Client: How can a nanobody grip a helical surface where acidic and basic side chains alternate with amides and greasy patches?

Consultant: It has to reconcile charge pairing with hydrophobic packing, and burying an unpartnered polar group is costly. Every structure and binding verdict here comes from computation, not experiment.

Client: The target is a YdcH family protein from Thaumasiovibrio: MLGEKHDLVTDFPHFSERIAEMRQQNADFKEMSQQYDDLDKQIRVLELNDSPISDMAFNRLKKHRAHLKDRLYHMLTH

The starting nanobody is: QVQLVESGGGLVQAEGSLRLSCLVSGDYFEDVFLGWYRQAPGKQREFVARILMDIVIRYADSVRGRFTISKDNSKKTLYLQMGSLQPEDTAVYYCRLDYDEAYWGQGTQVTVSS

A model of the two together, with the target as the first chain:
């Protein structure tokens, strides 16, 4: 069973309409939001299993997720 | 500064194979999302495949099982191995790199004849 989702809408529940709007209006936002959701799912899969990747690689994935989240938040709030 | 140069496009018969390359110039290659997109005439650019750190890999449903994304960090080159090509795969294929902003190549034409 995968852990709790941290996809973009779950992380920013008060921005759900804004997120939907931005995905339609901004191709880069759409791509980045999909990257964030895919990365979050991969991290959750790795956490469920004894991951074959190193702790350093896993931490870099989490840092990437945090970086994407910050960029997406900035775009949502202008 | 990041520059992306695609190559390897061309004319190929249906059921054929083709490998696209994208040479990346710049300081960052391993720790960024890299991807392939395509645009057929009169259509919007669509996602084909993306890769991060050789770990997070996603394909569009229309190419899953036929295309393989990979990269060679020593050559700073992103690849798309395309197999079982069909006429509907005809498009200009673009390499994309995402880090602080999005970078695009100029594209390479792939034409699949029936």
């Amino acid at each position: 069973m995968l852990g709790e989702k941290h996809d973009l809408v779950t992380d920013f529940p008060h921005f759900s309409e804004r997120i939907a709007e931005m995905r339609q209006q901004n191709a880069d936002f759409k791509e980045m939001s999909q990257q964030y959701d895919d990365l979050d799912k991969q991290i959750r899969v790795l956490e469920l299993n004894d991951s074959p990747i190193s702790d350093m690689a896993f931490n870099r994935l989490k840092k990437h997720r945090a970086h994407l989240k910050d960029r997406l938040y900035h775009m949502l709030t202008h | 500064q990041v520059q992306l140069v695609e190559s390897g496009g061309g004319l190929v018969q249906a059921e054929g194979s083709l490998r696209l390359s994208c040479l990346v110039s710049g300081d960052y290659f391993e720790d960024v999302f890299l991807g392939w997109y395509r645009q057929a005439p009169g259509k919007q650019r669509e996602f084909v495949a993306r890769i991060l750190m050789d770990i997070v890999i996603r394909y569009a449903d229309s190419v899953r099982g036929r295309f393989t994304i990979s990269k060679d960090n020593s050559k700073k080159t992103l690849y798309l191995q395309m197999g079982s090509l069909q006429p509907e795969d005809t498009a200009v294929y673009y390499c994309r790199l995402d880090y602080d902003e999005a970078y695009w190549g100029q594209g390479t034409q792939v034409t699949v004849s029936s």

Consultant: Numbering runs sequentially along each chain, with no antibody scheme. Each trial mutates the parent, meaning the best binder so far.

Client: Suppose the first trial introduces D31I+R50F+I55V. Binder D31 pairs with target R60, R50 in CDR2 with target E31 and D38, and I55 touches target Q42, I53 and L61. What happens?

Consultant: Predicted binding weakens greatly, and no reliable pose emerges. Losing salt bridges plausibly hurts, but the mutations aren't separated.

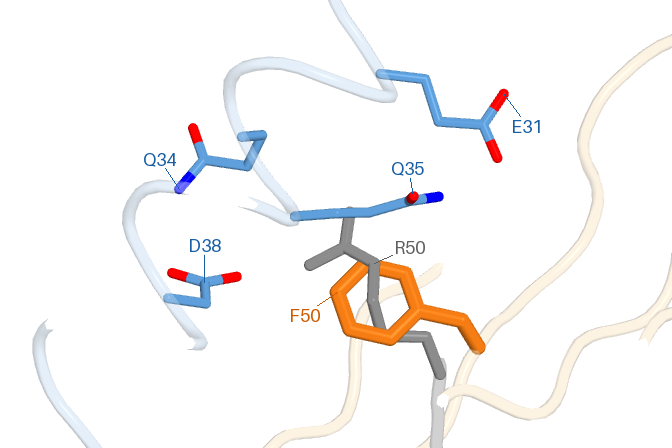
R50F near target E31, Q35 and D38, with the old side chain gray, the new one orange and target residues blue. The close-ups each come from a single predicted structure, whose polar contacts are dashed; only those that persist from model to model count as bonds in the text.

Client: Does F33S make a weaker binder? This CDR1 ring rests against target Q35 and L39.

Consultant: Not weaker, just equivalent in the prediction. Serine hydrogen-bonds to Q35, perhaps offsetting the lost packing.

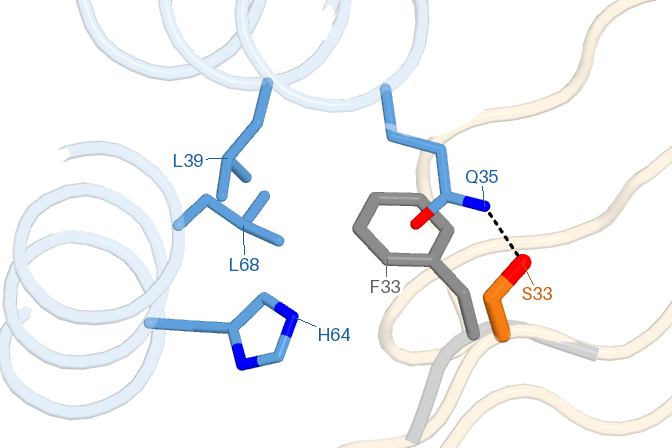
F33S with target Q35, L39, H64 and L68.

Client: Which way does V32G+I55S+V56Y shift affinity? V32 grazes target H64, while I55 and V56 in CDR2 cover target L39, Q42 and L61 between them.

Consultant: Predicted affinity falls sharply, with no dependable pose. Serine may strip hydrophobic cover and tyrosine may crowd the helix, though neither is isolated.

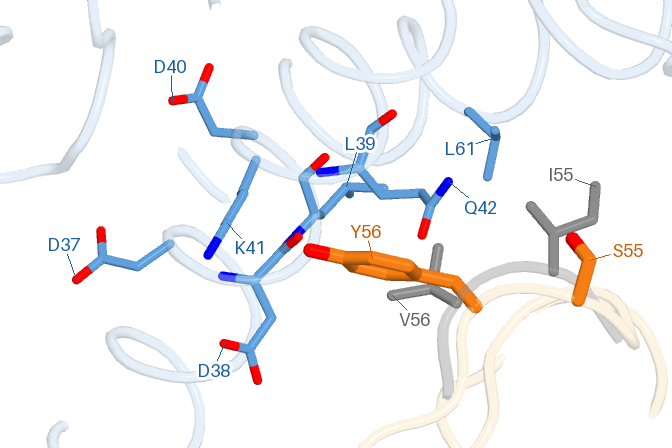
V56Y and I55S, laid onto the parent's pose, near target D38, L39, Q42 and L61.

Client: Suppose we try R50V+Y99H+E101T. R50 bridges target E31 and D38; in CDR3, Y99's backbone bonds to target R71, which E101 brushes.

Consultant: Binding is expected to weaken greatly, and the pose is uncertain. Valine cannot pair with those acids, one possible cause.

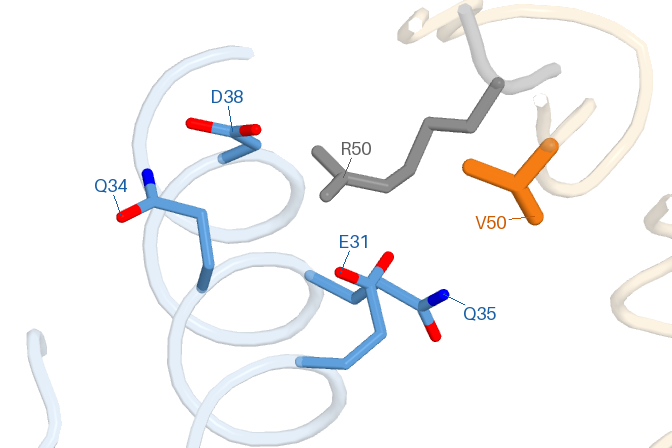
R50V with target E31, Q34, Q35 and D38.

Client: Does F33R+Y99D+D100N weaken it? F33 meets target Q35 and L39, and the other two bond to target R71 through their backbones.

Consultant: Yes, the prediction is weaker, without a trustworthy pose. Replacing rings with charges may be costly, but no single mutation can be blamed.

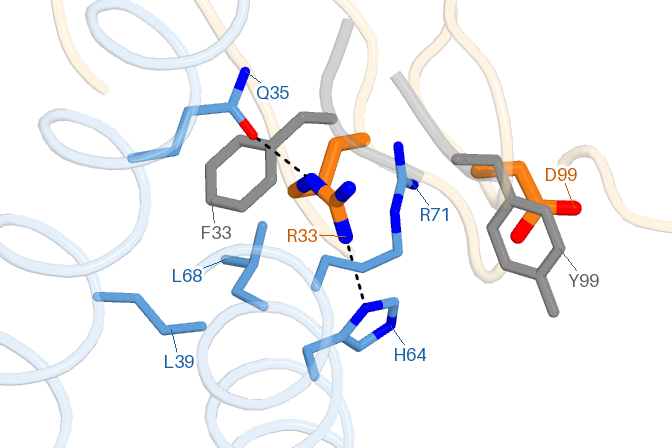
F33R and Y99D near target Q35, L39, H64 and R71.

Client: Predict the direction for R96K. This CDR3 arginine pairs with target D28 and lies against E31.

Consultant: Neither; affinity is likely unchanged. Lysine pairs with E31 instead, apparently a fair exchange.

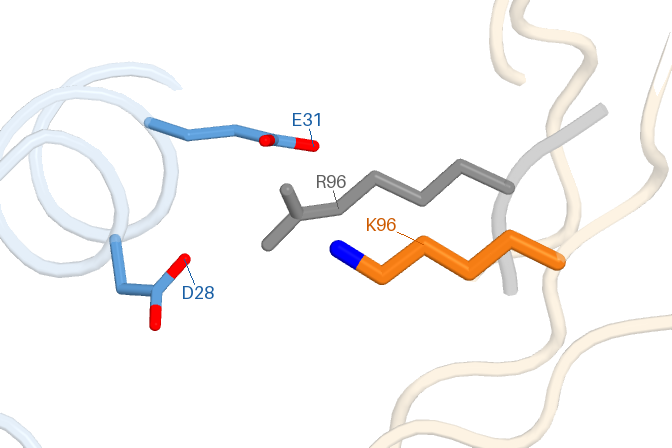
R96K with target D28 and E31.

Client: Suppose D98G goes in. D98 hydrogen-bonds to target Q35 but sits near the like charge of target E31.

Consultant: Probably little change in predicted binding. Glycine hardly reaches Q35, and CDR3 loses its bonds to target D28 and R71. Relieved repulsion and new bonds to target H64 may compensate.

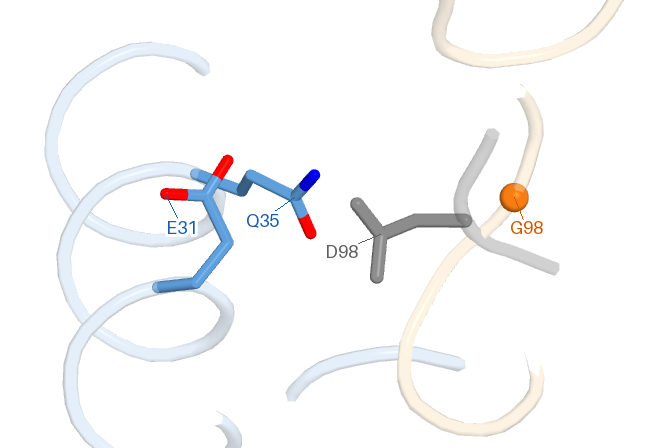
D98G with target E31 and Q35.

Client: Is L52S a weaker binder? That CDR2 leucine nestles against target L39 and H64.

Consultant: Yes, weaker as modelled, with no settled pose. Serine is probably too small to fill the space.

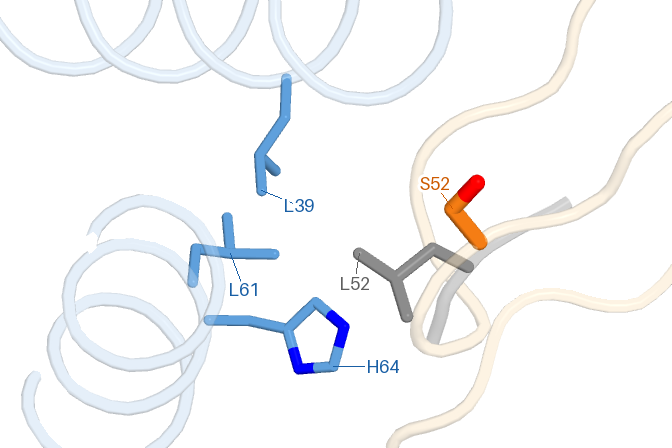
L52S with target L39, L61 and H64.

Client: Where does E101D move affinity? E101 only skims target R71.

Consultant: Computed affinity stays level. Aspartate skims it too, suggesting a peripheral position.

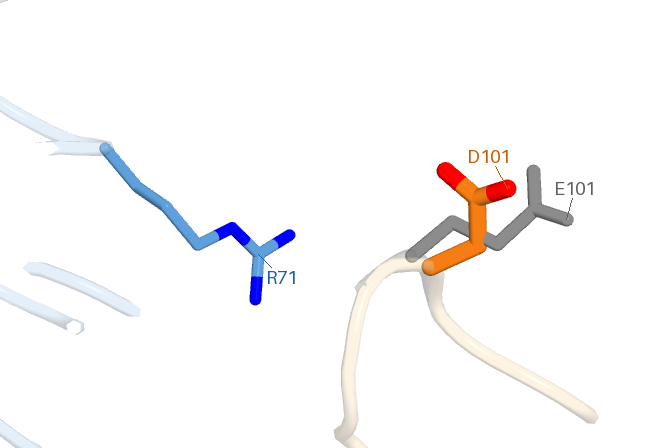
E101D with target R71.

Client: Suppose R58K is introduced. R58, in CDR2, lies against target D38 and forms a salt bridge with it.

Consultant: Predicted binding improves, so this becomes the parent. Lysine keeps the packing but loses the bridge; the contacts don't explain the gain.

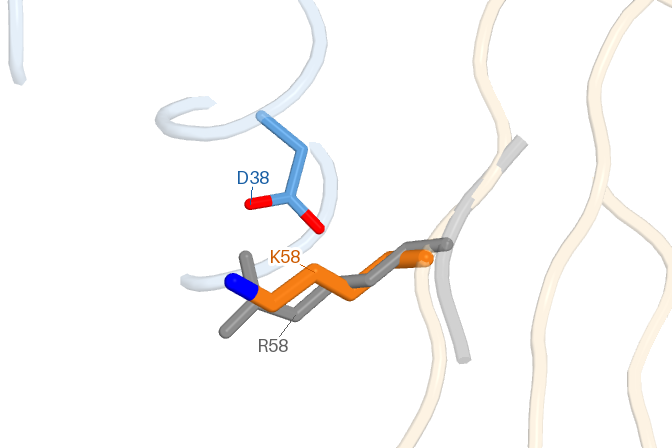
R58K with target D38.

Client: Does F33Y+E101G+A102F weaken that parent? F33 contacts target Q35 and L39; E101 and A102 scarcely reach target R71 and D28, respectively.

Consultant: Yes, binding is predicted to weaken. F102 gains target D28, M32 and R71, while Y33 bonds to Q35's backbone and leaves L39 for H64. Binder V56 and K58 stop packing against target D38, although K58 gains a salt bridge there. That rearrangement may be the cost, but the cause isn't isolated.

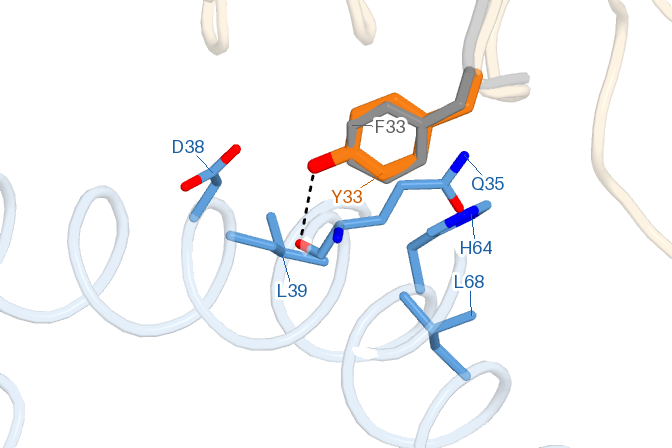
F33Y with target Q35, D38, L39, H64 and L68.

Client: Which direction for F33W alone, replacing the ring against target Q35 and L39?

Consultant: Upward; predicted affinity rises, and W33 is carried forward. It keeps both contacts and reaches target L68, while binder D31 engages target H64 more closely. Since serine was tolerated, a ring seems optional, but the broader indole probably adds useful surface.

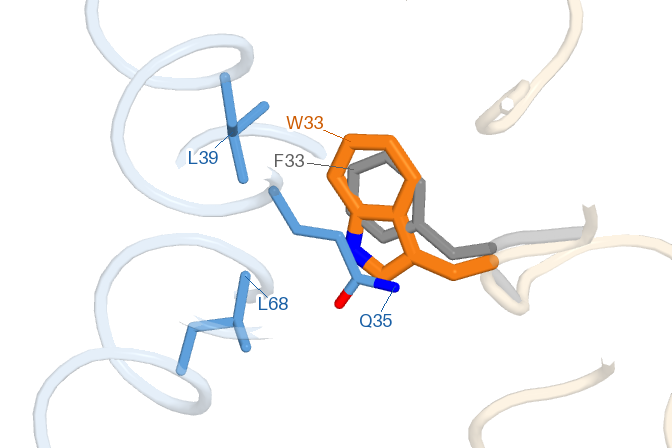
F33W with target Q35, L39 and L68.

Client: Suppose we add F29S+R96Y+A102F. F29 has no steady contact, R96 meets target D28 and E31, and A102 is just within reach of D28.

Consultant: Binding is expected to improve, and all three enter the parent. S29 stays unengaged, Y96 hydrogen-bonds to target E31 and Q35, and F102 covers target D28, E31 and M32. Binder D98 gains a salt bridge to target R71, though W33 loses L68. The added aromatic surface may help, but credit is shared, and A102F also appeared in a weaker combination.

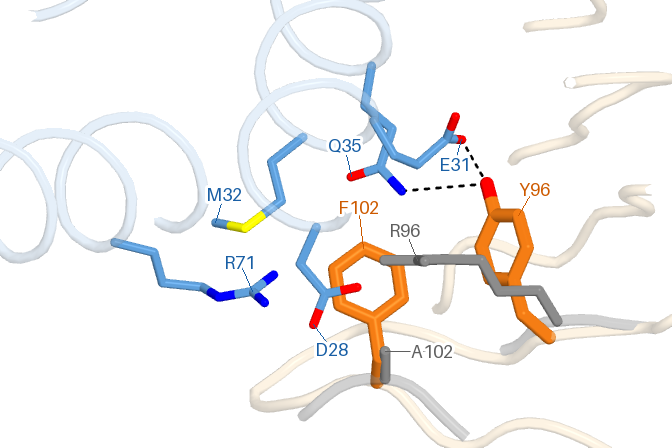
R96Y and A102F with target D28, E31, M32, Q35 and R71.

Client: Is D100T weaker? In this parent, D100 hydrogen-bonds to target H67.

Consultant: Predicted binding is equivalent. Threonine bonds through its backbone to target R71 instead, so the acid seems dispensable.

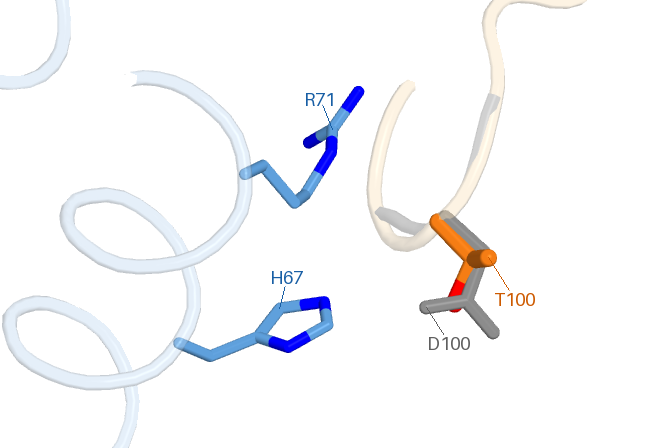
D100T with target H67 and R71.

Client: Predict the shift for L52H, at the leucine touching target L39 and H64.

Consultant: Affinity is likely unchanged. Histidine gives up L39 but lies against H64 and hydrogen-bonds to it. Given the serine result, bulk seems to matter more than a purely greasy character.

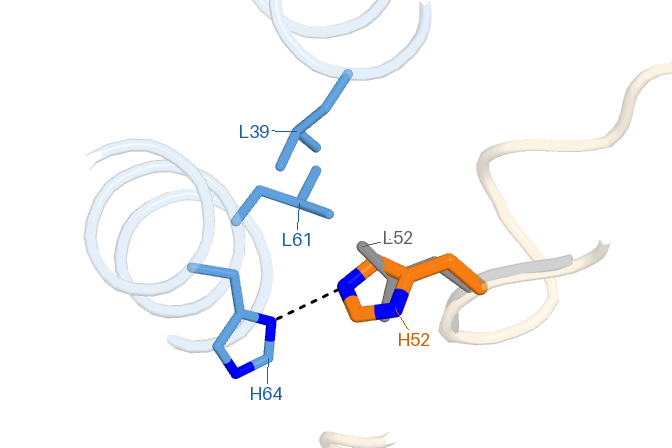
L52H with target L39, L61 and H64.

Client: Suppose R50G is made alone. R50 bridges target E31 and D38 and lies along Q34 and Q35.

Consultant: Modelled binding weakens greatly, and no credible pose remains. This isolates R50, whose charge and reach probably anchor the interface, consistent with the phenylalanine and valine combinations.

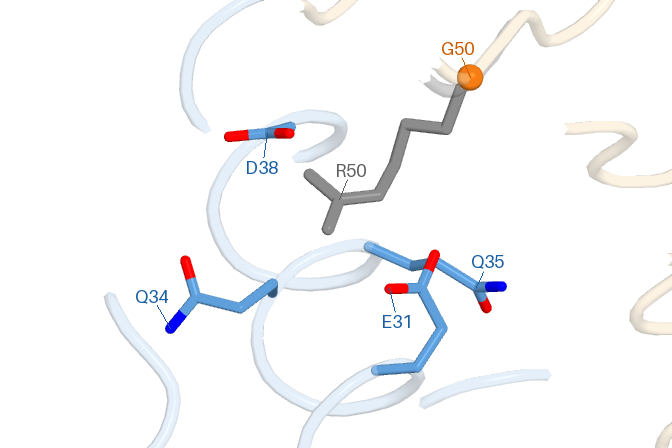
R50G, laid onto the parent's pose, with target E31, Q34, Q35 and D38.

Client: Does Y96F weaken binding? Y96 rests on target E31 and hydrogen-bonds to it and to Q35.

Consultant: No, it is predicted to be equivalent, so the parent stays. The ring still rests on E31, suggesting the hydroxyl's bonds add little.

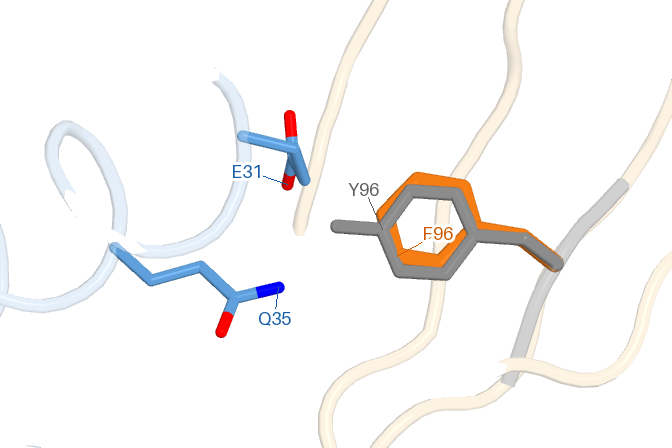
Y96F with target E31 and Q35.

Client: Which design is best overall?

Consultant: The one carrying F29S+F33W+R58K+R96Y+A102F, with a confidently modelled interface and far better predicted binding than the start. Its sequence is: QVQLVESGGGLVQAEGSLRLSCLVSGDYSEDVWLGWYRQAPGKQREFVARILMDIVIKYADSVRGRFTISKDNSKKTLYLQMGSLQPEDTAVYYCYLDYDEFYWGQGTQVTVSS

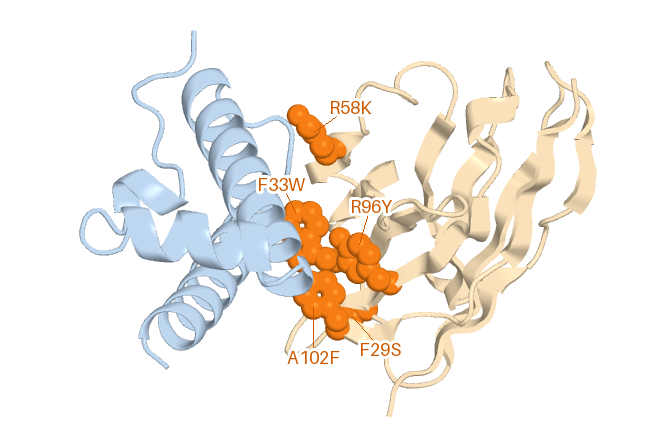
The final complex, with the target pale blue, the binder pale orange and side chains differing from the start as orange spheres.

Client: What does this target want from a binder?

Consultant: The predictions favor arginine at binder position 50, spanning target E31 and D38, tryptophan at 33 over target Q35 and L39, and lysine at 58 beside D38. Position 52 needs some bulk against target H64, either leucine or histidine.

The best design also keeps hydrophobic M53, I55 and V56 around target L39, I53 and L61, and acidic E30 and D31 by target R60, though none was tested alone. Rings at 96 and 102 near target E31 are favored as part of a combination, while 100 and 101 tolerate modest changes.

Avoid removing R50 or shrinking 52 to serine, and don't assume that every added hydrogen bond or salt bridge raises predicted affinity.